# Fitting a minibinder to the helices of a DUF1440 protein

A surface rich in leucine, valine and tryptophan offers few hydrogen bonds or charges to hold a partner in register. That is the problem a 69-residue minibinder faces at this helical site on a DUF1440 domain-containing protein from Rhodothermales.

Target sequence: MSSSNPSAHLQPSIWKGALAGLIGGLVGTVVKSQAEPILQNLGERWFPPTHAQKERPGADVQGHPDRMPPSYMAQGATDLVGVTLSRDEKLEAQNAIHWTFGTSAGVAYGVLAEVTDAEVGFGIPAAAALFAATHGTTLPAAGLQASPRDMPTAWWVWEFGSHLVYGLTVDLVRRGVRTALG

Starting binder: KLSDDKVESIARAVVDLAKKNDDDGDDGGGAALFDVPDVVFQVAFGDPNFTPDDALRLVEALLKLAKKN

All structures and changes in binding here are computed, not measured. Mutations are always in the binder, and each mutant is compared with its parent, the best design so far.

## Binder helices 2 and 3

The binder carrying Gly29→Ile and Val59→Ala is predicted to outperform its parent. In helix 2, Gly29 only grazes target Ile14, whereas isoleucine rests against Ile14 and Val111. In helix 3, Ala59 keeps target Leu26 but gives up Ile23 and Val27. The new nonpolar contact may outweigh that loss, though neither mutation is tested alone. Both carry forward.

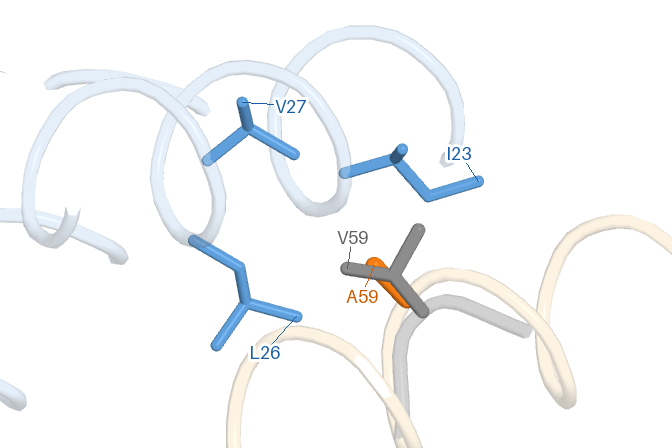
Val59→Ala beside target Ile23, Leu26 and Val27, with the old side chain gray, the new one orange and target residues blue. Only one of the repeated predictions is pictured each time, with dashes for its possible hydrogen bonds; the text follows the consensus of the predictions, so the two can differ.

Ile29→Val with Ala66→Arg appears strongly detrimental to predicted binding. The shorter valine loses target Val111. Arg66 keeps target Leu19 and reaches Leu181, but a charge among leucines may be costly to strip of water. The parent stays.

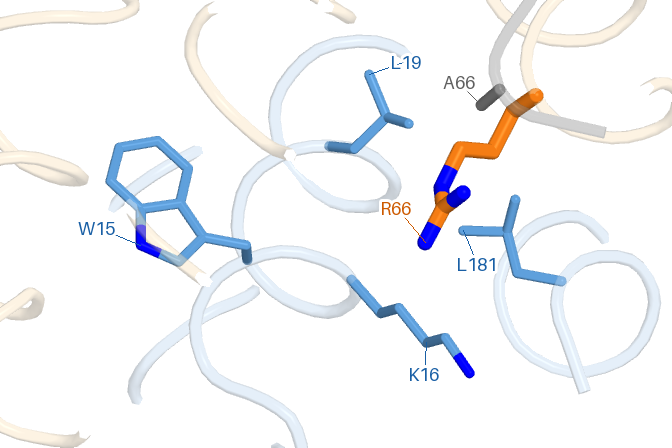
Ala66→Arg near target Trp15, Lys16, Leu19 and Leu181.

With Phe50→Ala and Ala66→Pro, modelled binding is greatly diminished. The parent's loop residue Phe50 lies against target Trp99, and its Ala66 against target Leu19. The mutant cannot be placed reliably, so losing the ring and disrupting helix 3 are only plausible causes.

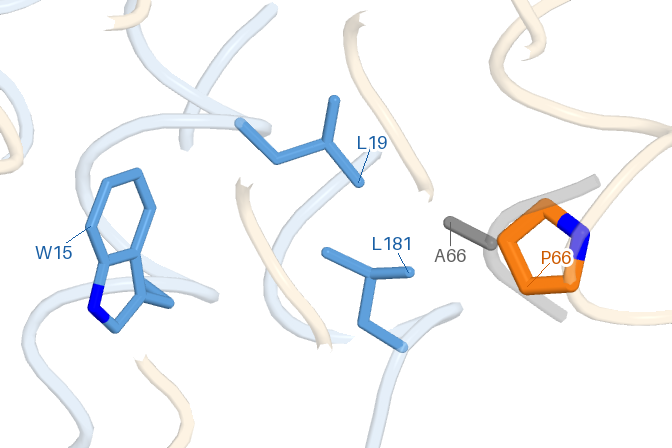
Ala66→Pro near target Trp15, Leu19 and Leu181.

Modelled next are Ala32→Glu and Leu63→Val, which appear to impair binding. Ala32 skims target Ile14, Ala18, Val107 and Val111, while glutamate brushes only Ile14 and Trp15, perhaps because its charge suits that patch poorly. Val63 settles against target Ile23 but loses leucine's glancing contacts with Val177, Ala180 and Leu181.

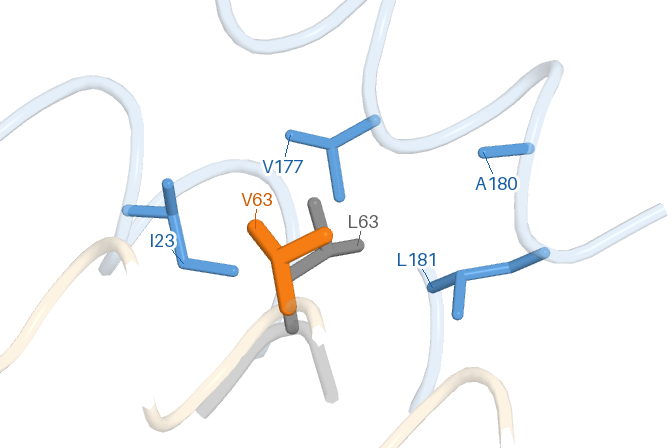
Leu63→Val near target Ile23, Val177, Ala180 and Leu181.

Carrying Phe45→Met and Ala59→Pro, the binder is severely impaired in predicted binding. In the parent, these positions cover target Ala93, Ala96 and Leu26, but the mutant yields no trustworthy complex. Proline lacks the backbone hydrogen that a helix needs and may distort helix 3.

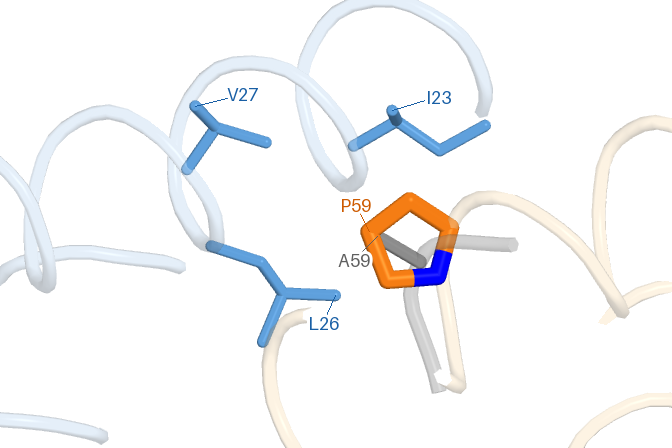
Ala59→Pro near target Ile23, Leu26 and Val27.

## Along the target helix from Trp15 to Val30

The Ala18→Ile, Leu58→Tyr mutant shows poorer computed binding. In helix 1, Ile18 presses on target Trp15, which alanine hardly reaches, and Tyr58 keeps leucine's contact with target Leu26. Elsewhere, binder Ile29 loses target Val111, hinting at an unfavorable shift in fit.

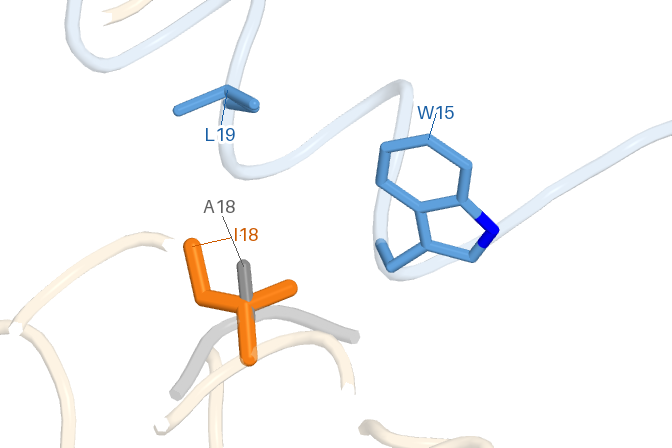
Ala18→Ile beside target Trp15 and Leu19.

The binder carrying Val40→Lys and Thr51→Met is predicted to roughly match its parent, which is retained. Val40's contact with target Thr103 and Thr51's faint one with target Trp99 give way to nothing stable. Binder Phe41 moves from target Thr100 to Leu22 and Leu26, possibly compensating.

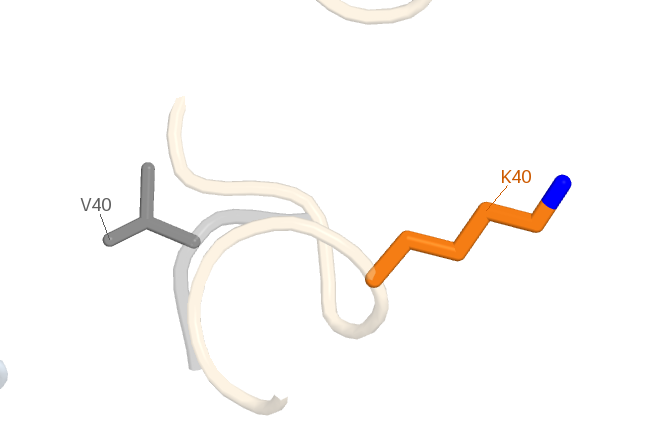
Val40→Lys, with the old binder overlaid on the new pose and no target residue near enough to draw.

Ile29→Val with Ala59→Ile appears detrimental to modelled binding. This time Val29 keeps target Ile14 and Val111, and Ile59 adds target Ile23 and Val27. However, binder Leu56 loses target Val27 and Val30, so extra bulk at 59 may unseat the neighboring helical turn.

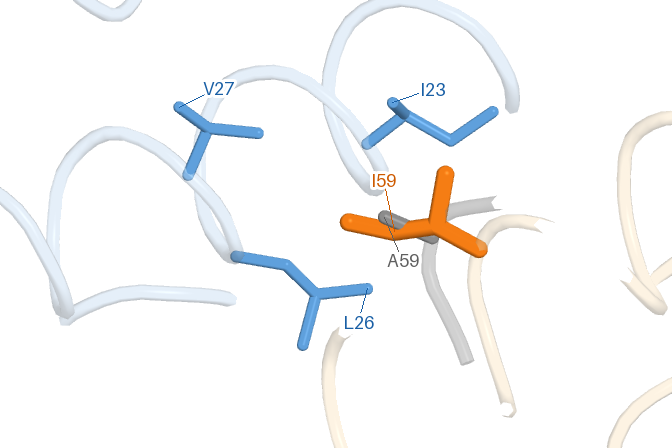
Ala59→Ile beside target Ile23, Leu26 and Val27.

In the presence of Lys19→Gln and Val40→Met, predicted binding is enhanced. Gln19 lies against target Trp15 as lysine does. Met40 keeps target Thr103 and extends to Leu22, which binder Val36 releases. A long, flexible, nonpolar side chain plausibly suits this span between target helices. This mutant becomes the parent.

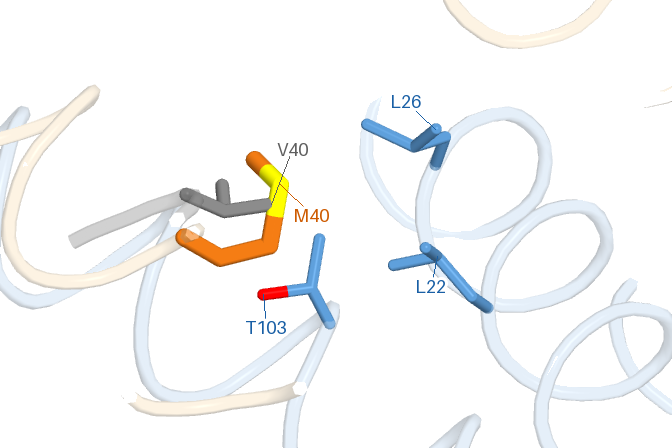
Val40→Met near target Leu22, Leu26 and Thr103.

Here the model carries Ala32→Met and Ala59→Leu, which appear to impair binding severely. Met32 presses on target Ile14, Trp15 and Ala18, where alanine makes little contact, and Leu59 trades target Leu26 for Ile23. Binder Leu56 again loses target Val27 and Val30, suggesting that the larger side chains act as wedges.

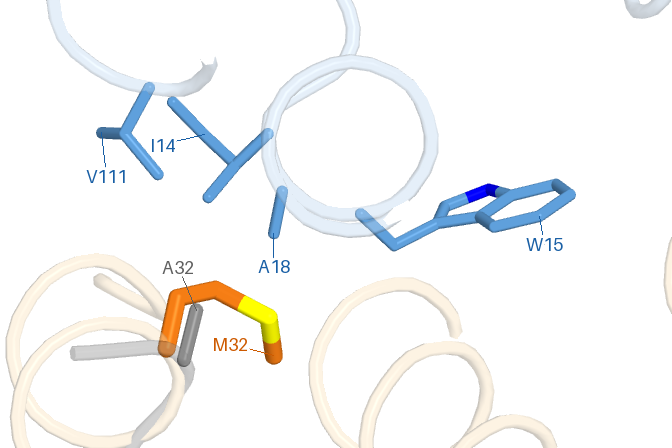
Ala32→Met among target Ile14, Trp15, Ala18 and Val111.

Carrying Gln19→Val and Leu56→Ala, the binder is essentially unchanged in predicted binding, and the parent stays. Position 19 lets go of target Trp15, and position 56 of target Val27 and Val30. These contacts seem dispensable, so Leu56's earlier losses may be symptoms of poor fit more than causes.

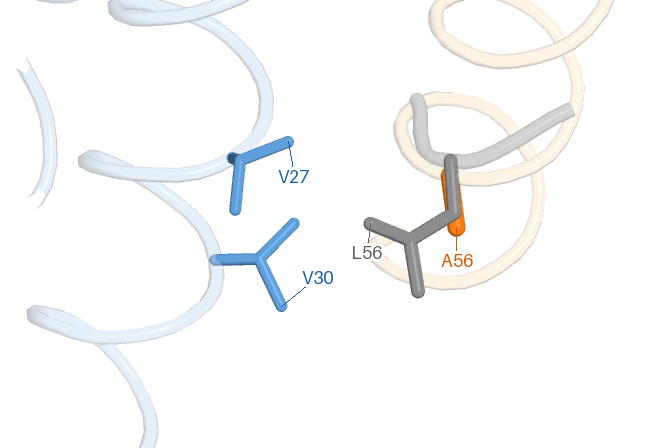
Leu56→Ala near target Val27 and Val30.

The Gln19→Trp, Phe45→Leu mutant shows about the same computed binding and is not kept. Trp19 leaves target Trp15 for Lys16, Leu19 and Leu181, while Leu45 loses phenylalanine's hold on target Ala96 and Ile97. Gain and loss may cancel.

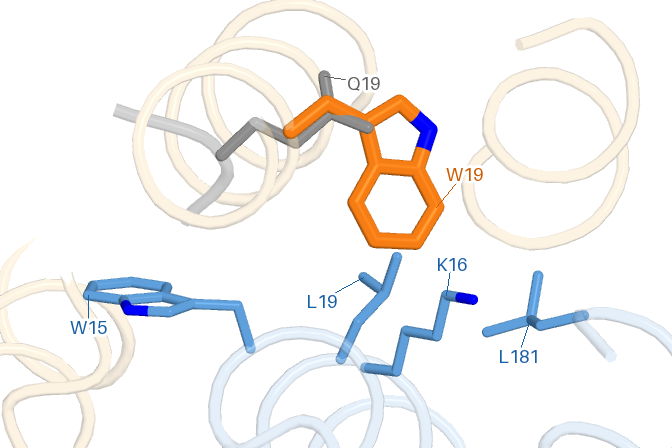
Gln19→Trp near target Trp15, Lys16, Leu19 and Leu181.

## The target face from Trp99 to Val111

The binder carrying Leu33→Phe and Pro37→Thr is predicted to outperform its parent. Leu33 meets target Ala108 and Val111, whereas the ring covers Ser104, Val107 and Ala108, where small side chains probably leave it room. Thr37 keeps target Ser104 and adds Val107, and removing proline may also relax helix 2. Binder Leu17, Ala18 and Asn21 now meet target Trp15. Both mutations carry forward.

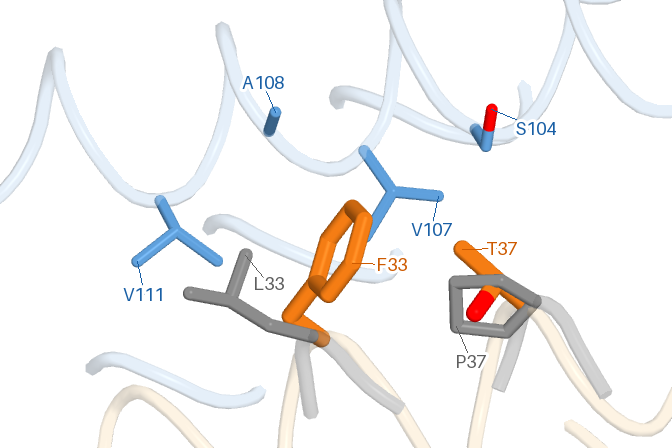
Leu33→Phe and Pro37→Thr beside target Ser104, Val107, Ala108 and Val111.

Ala32→Trp with Pro52→Phe appears highly detrimental to modelled binding. Position 32 exchanges target Trp15 for Ala18 and Val107. Phe52 keeps target Val30 and Trp99 and adds Ser33 and Gln34. Binder Val15, Leu17 and Asn21 lose contacts, so the added bulk may displace helix 1.

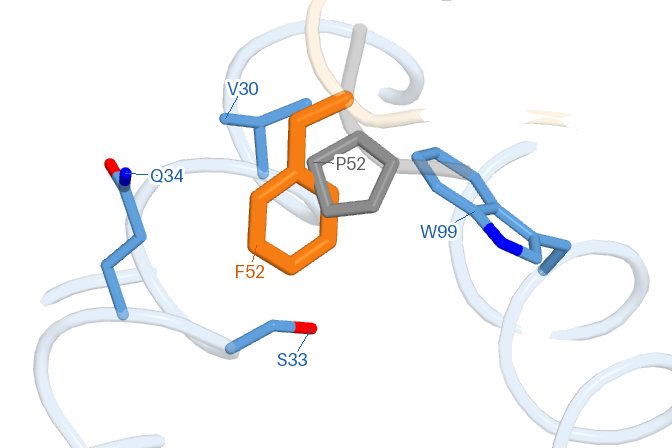
Pro52→Phe near target Val30, Ser33, Gln34 and Trp99.

With Phe33→His and Phe45→Met, predicted binding is sharply diminished. His33 retains target Val107 and Ala108 and hydrogen-bonds to Ser104, while Met45 keeps target Ala96 but loses Ile97. The new hydrogen bonding may not repay the cost of burying a polar ring.

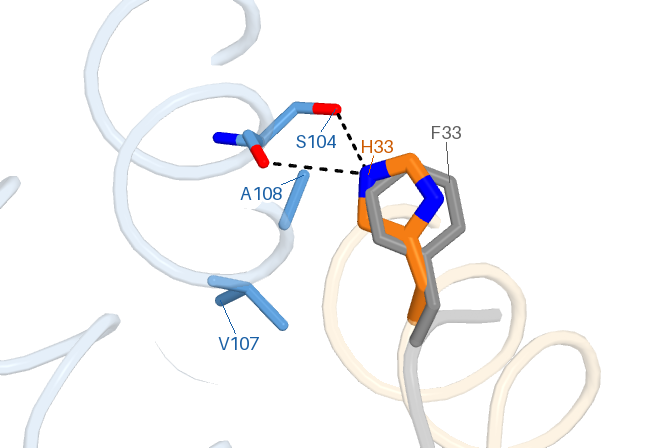
Phe33→His beside target Ser104, Val107 and Ala108.

## Around target Trp15 and the edges of the site

Modelled in this case are Val36→Tyr and Leu63→Trp, which appear to impair binding. Tyr36 keeps target Trp15 and Val107 but swaps Leu22 for Ala18. Trp63 retains target Val177 and adds Ala180. Helix 1 loses contacts, including binder Asp22's hydrogen bond to target Ser13, possibly through crowding.

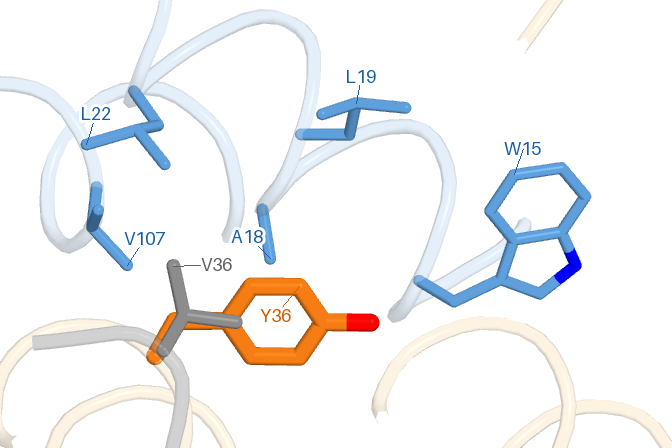
Val36→Tyr among target Trp15, Ala18, Leu19, Leu22 and Val107.

Carrying Asp35→Asn and Pro48→Glu, the binder is expected to bind less well. Position 35 loses target Trp15. Glu48 keeps neither proline's contact with target Glu92 nor its backbone hydrogen bond to target Asn95. A looser loop or repulsion between the glutamates could contribute.

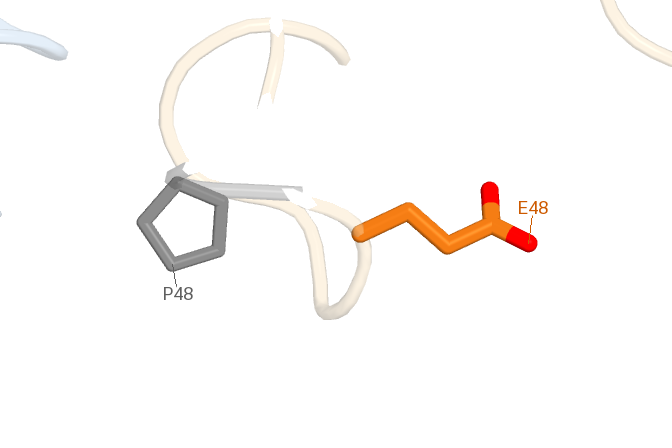
Pro48→Glu, with the old binder overlaid on the new pose and no target residue near enough to draw.

The Ile29→Gln, Leu56→Arg mutant shows poorer predicted binding. Gln29 keeps target Ile14 and Val111 and adds Val115, but its amide probably suits these nonpolar neighbors less well. Arg56 loses leucine's contact with target Val30.

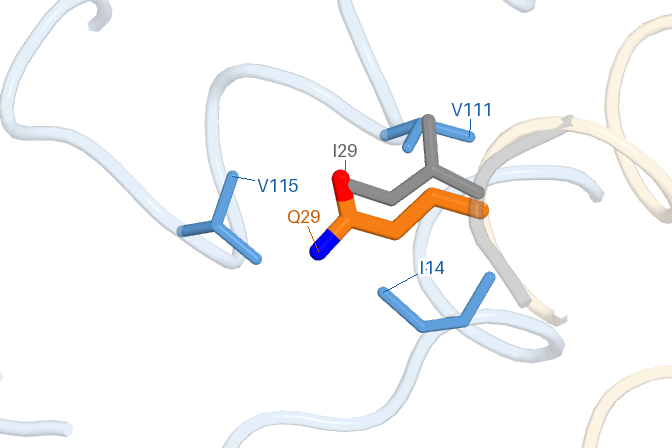
Ile29→Gln near target Ile14, Val111 and Val115.

## The whole interface

The best design combines Lys19→Gln, Gly29→Ile, Leu33→Phe, Pro37→Thr, Val40→Met and Val59→Ala. It is predicted to bind far better than the starting binder, with a confidently modelled interface.

Final binder: KLSDDKVESIARAVVDLAQKNDDDGDDGIGAAFFDVTDVMFQVAFGDPNFTPDDALRLAEALLKLAKKN

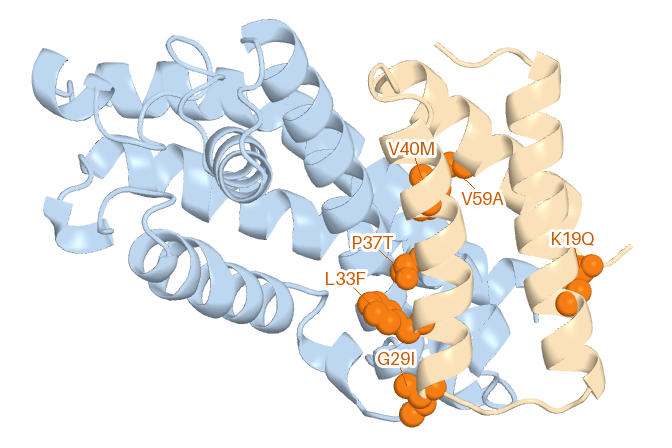
The final complex, with the target pale blue, the binder pale orange and side chains that differ from the start as orange spheres.

Because the mutations come in pairs, preferences at single positions remain inferences. The predictions favor a largely nonpolar face on binder helix 2: isoleucine at 29 against target Ile14 and Val111, phenylalanine at 33 and threonine at 37 over target Ser104 and Val107, and methionine at 40 bridging target Leu22 and Thr103. They also favor keeping binder Pro48 and Phe50, whose backbones hydrogen-bond to target Asn95, and the cluster of binder residues around target Trp15. Binder positions 19 and 56 look more forgiving.

Alanine is the favored choice at binder positions 32 and 59, where larger replacements accompany poorer predicted binding even when they add contacts. The predictions likewise argue against polar or charged side chains at 29, 33 and 66, and against new prolines in helix 3.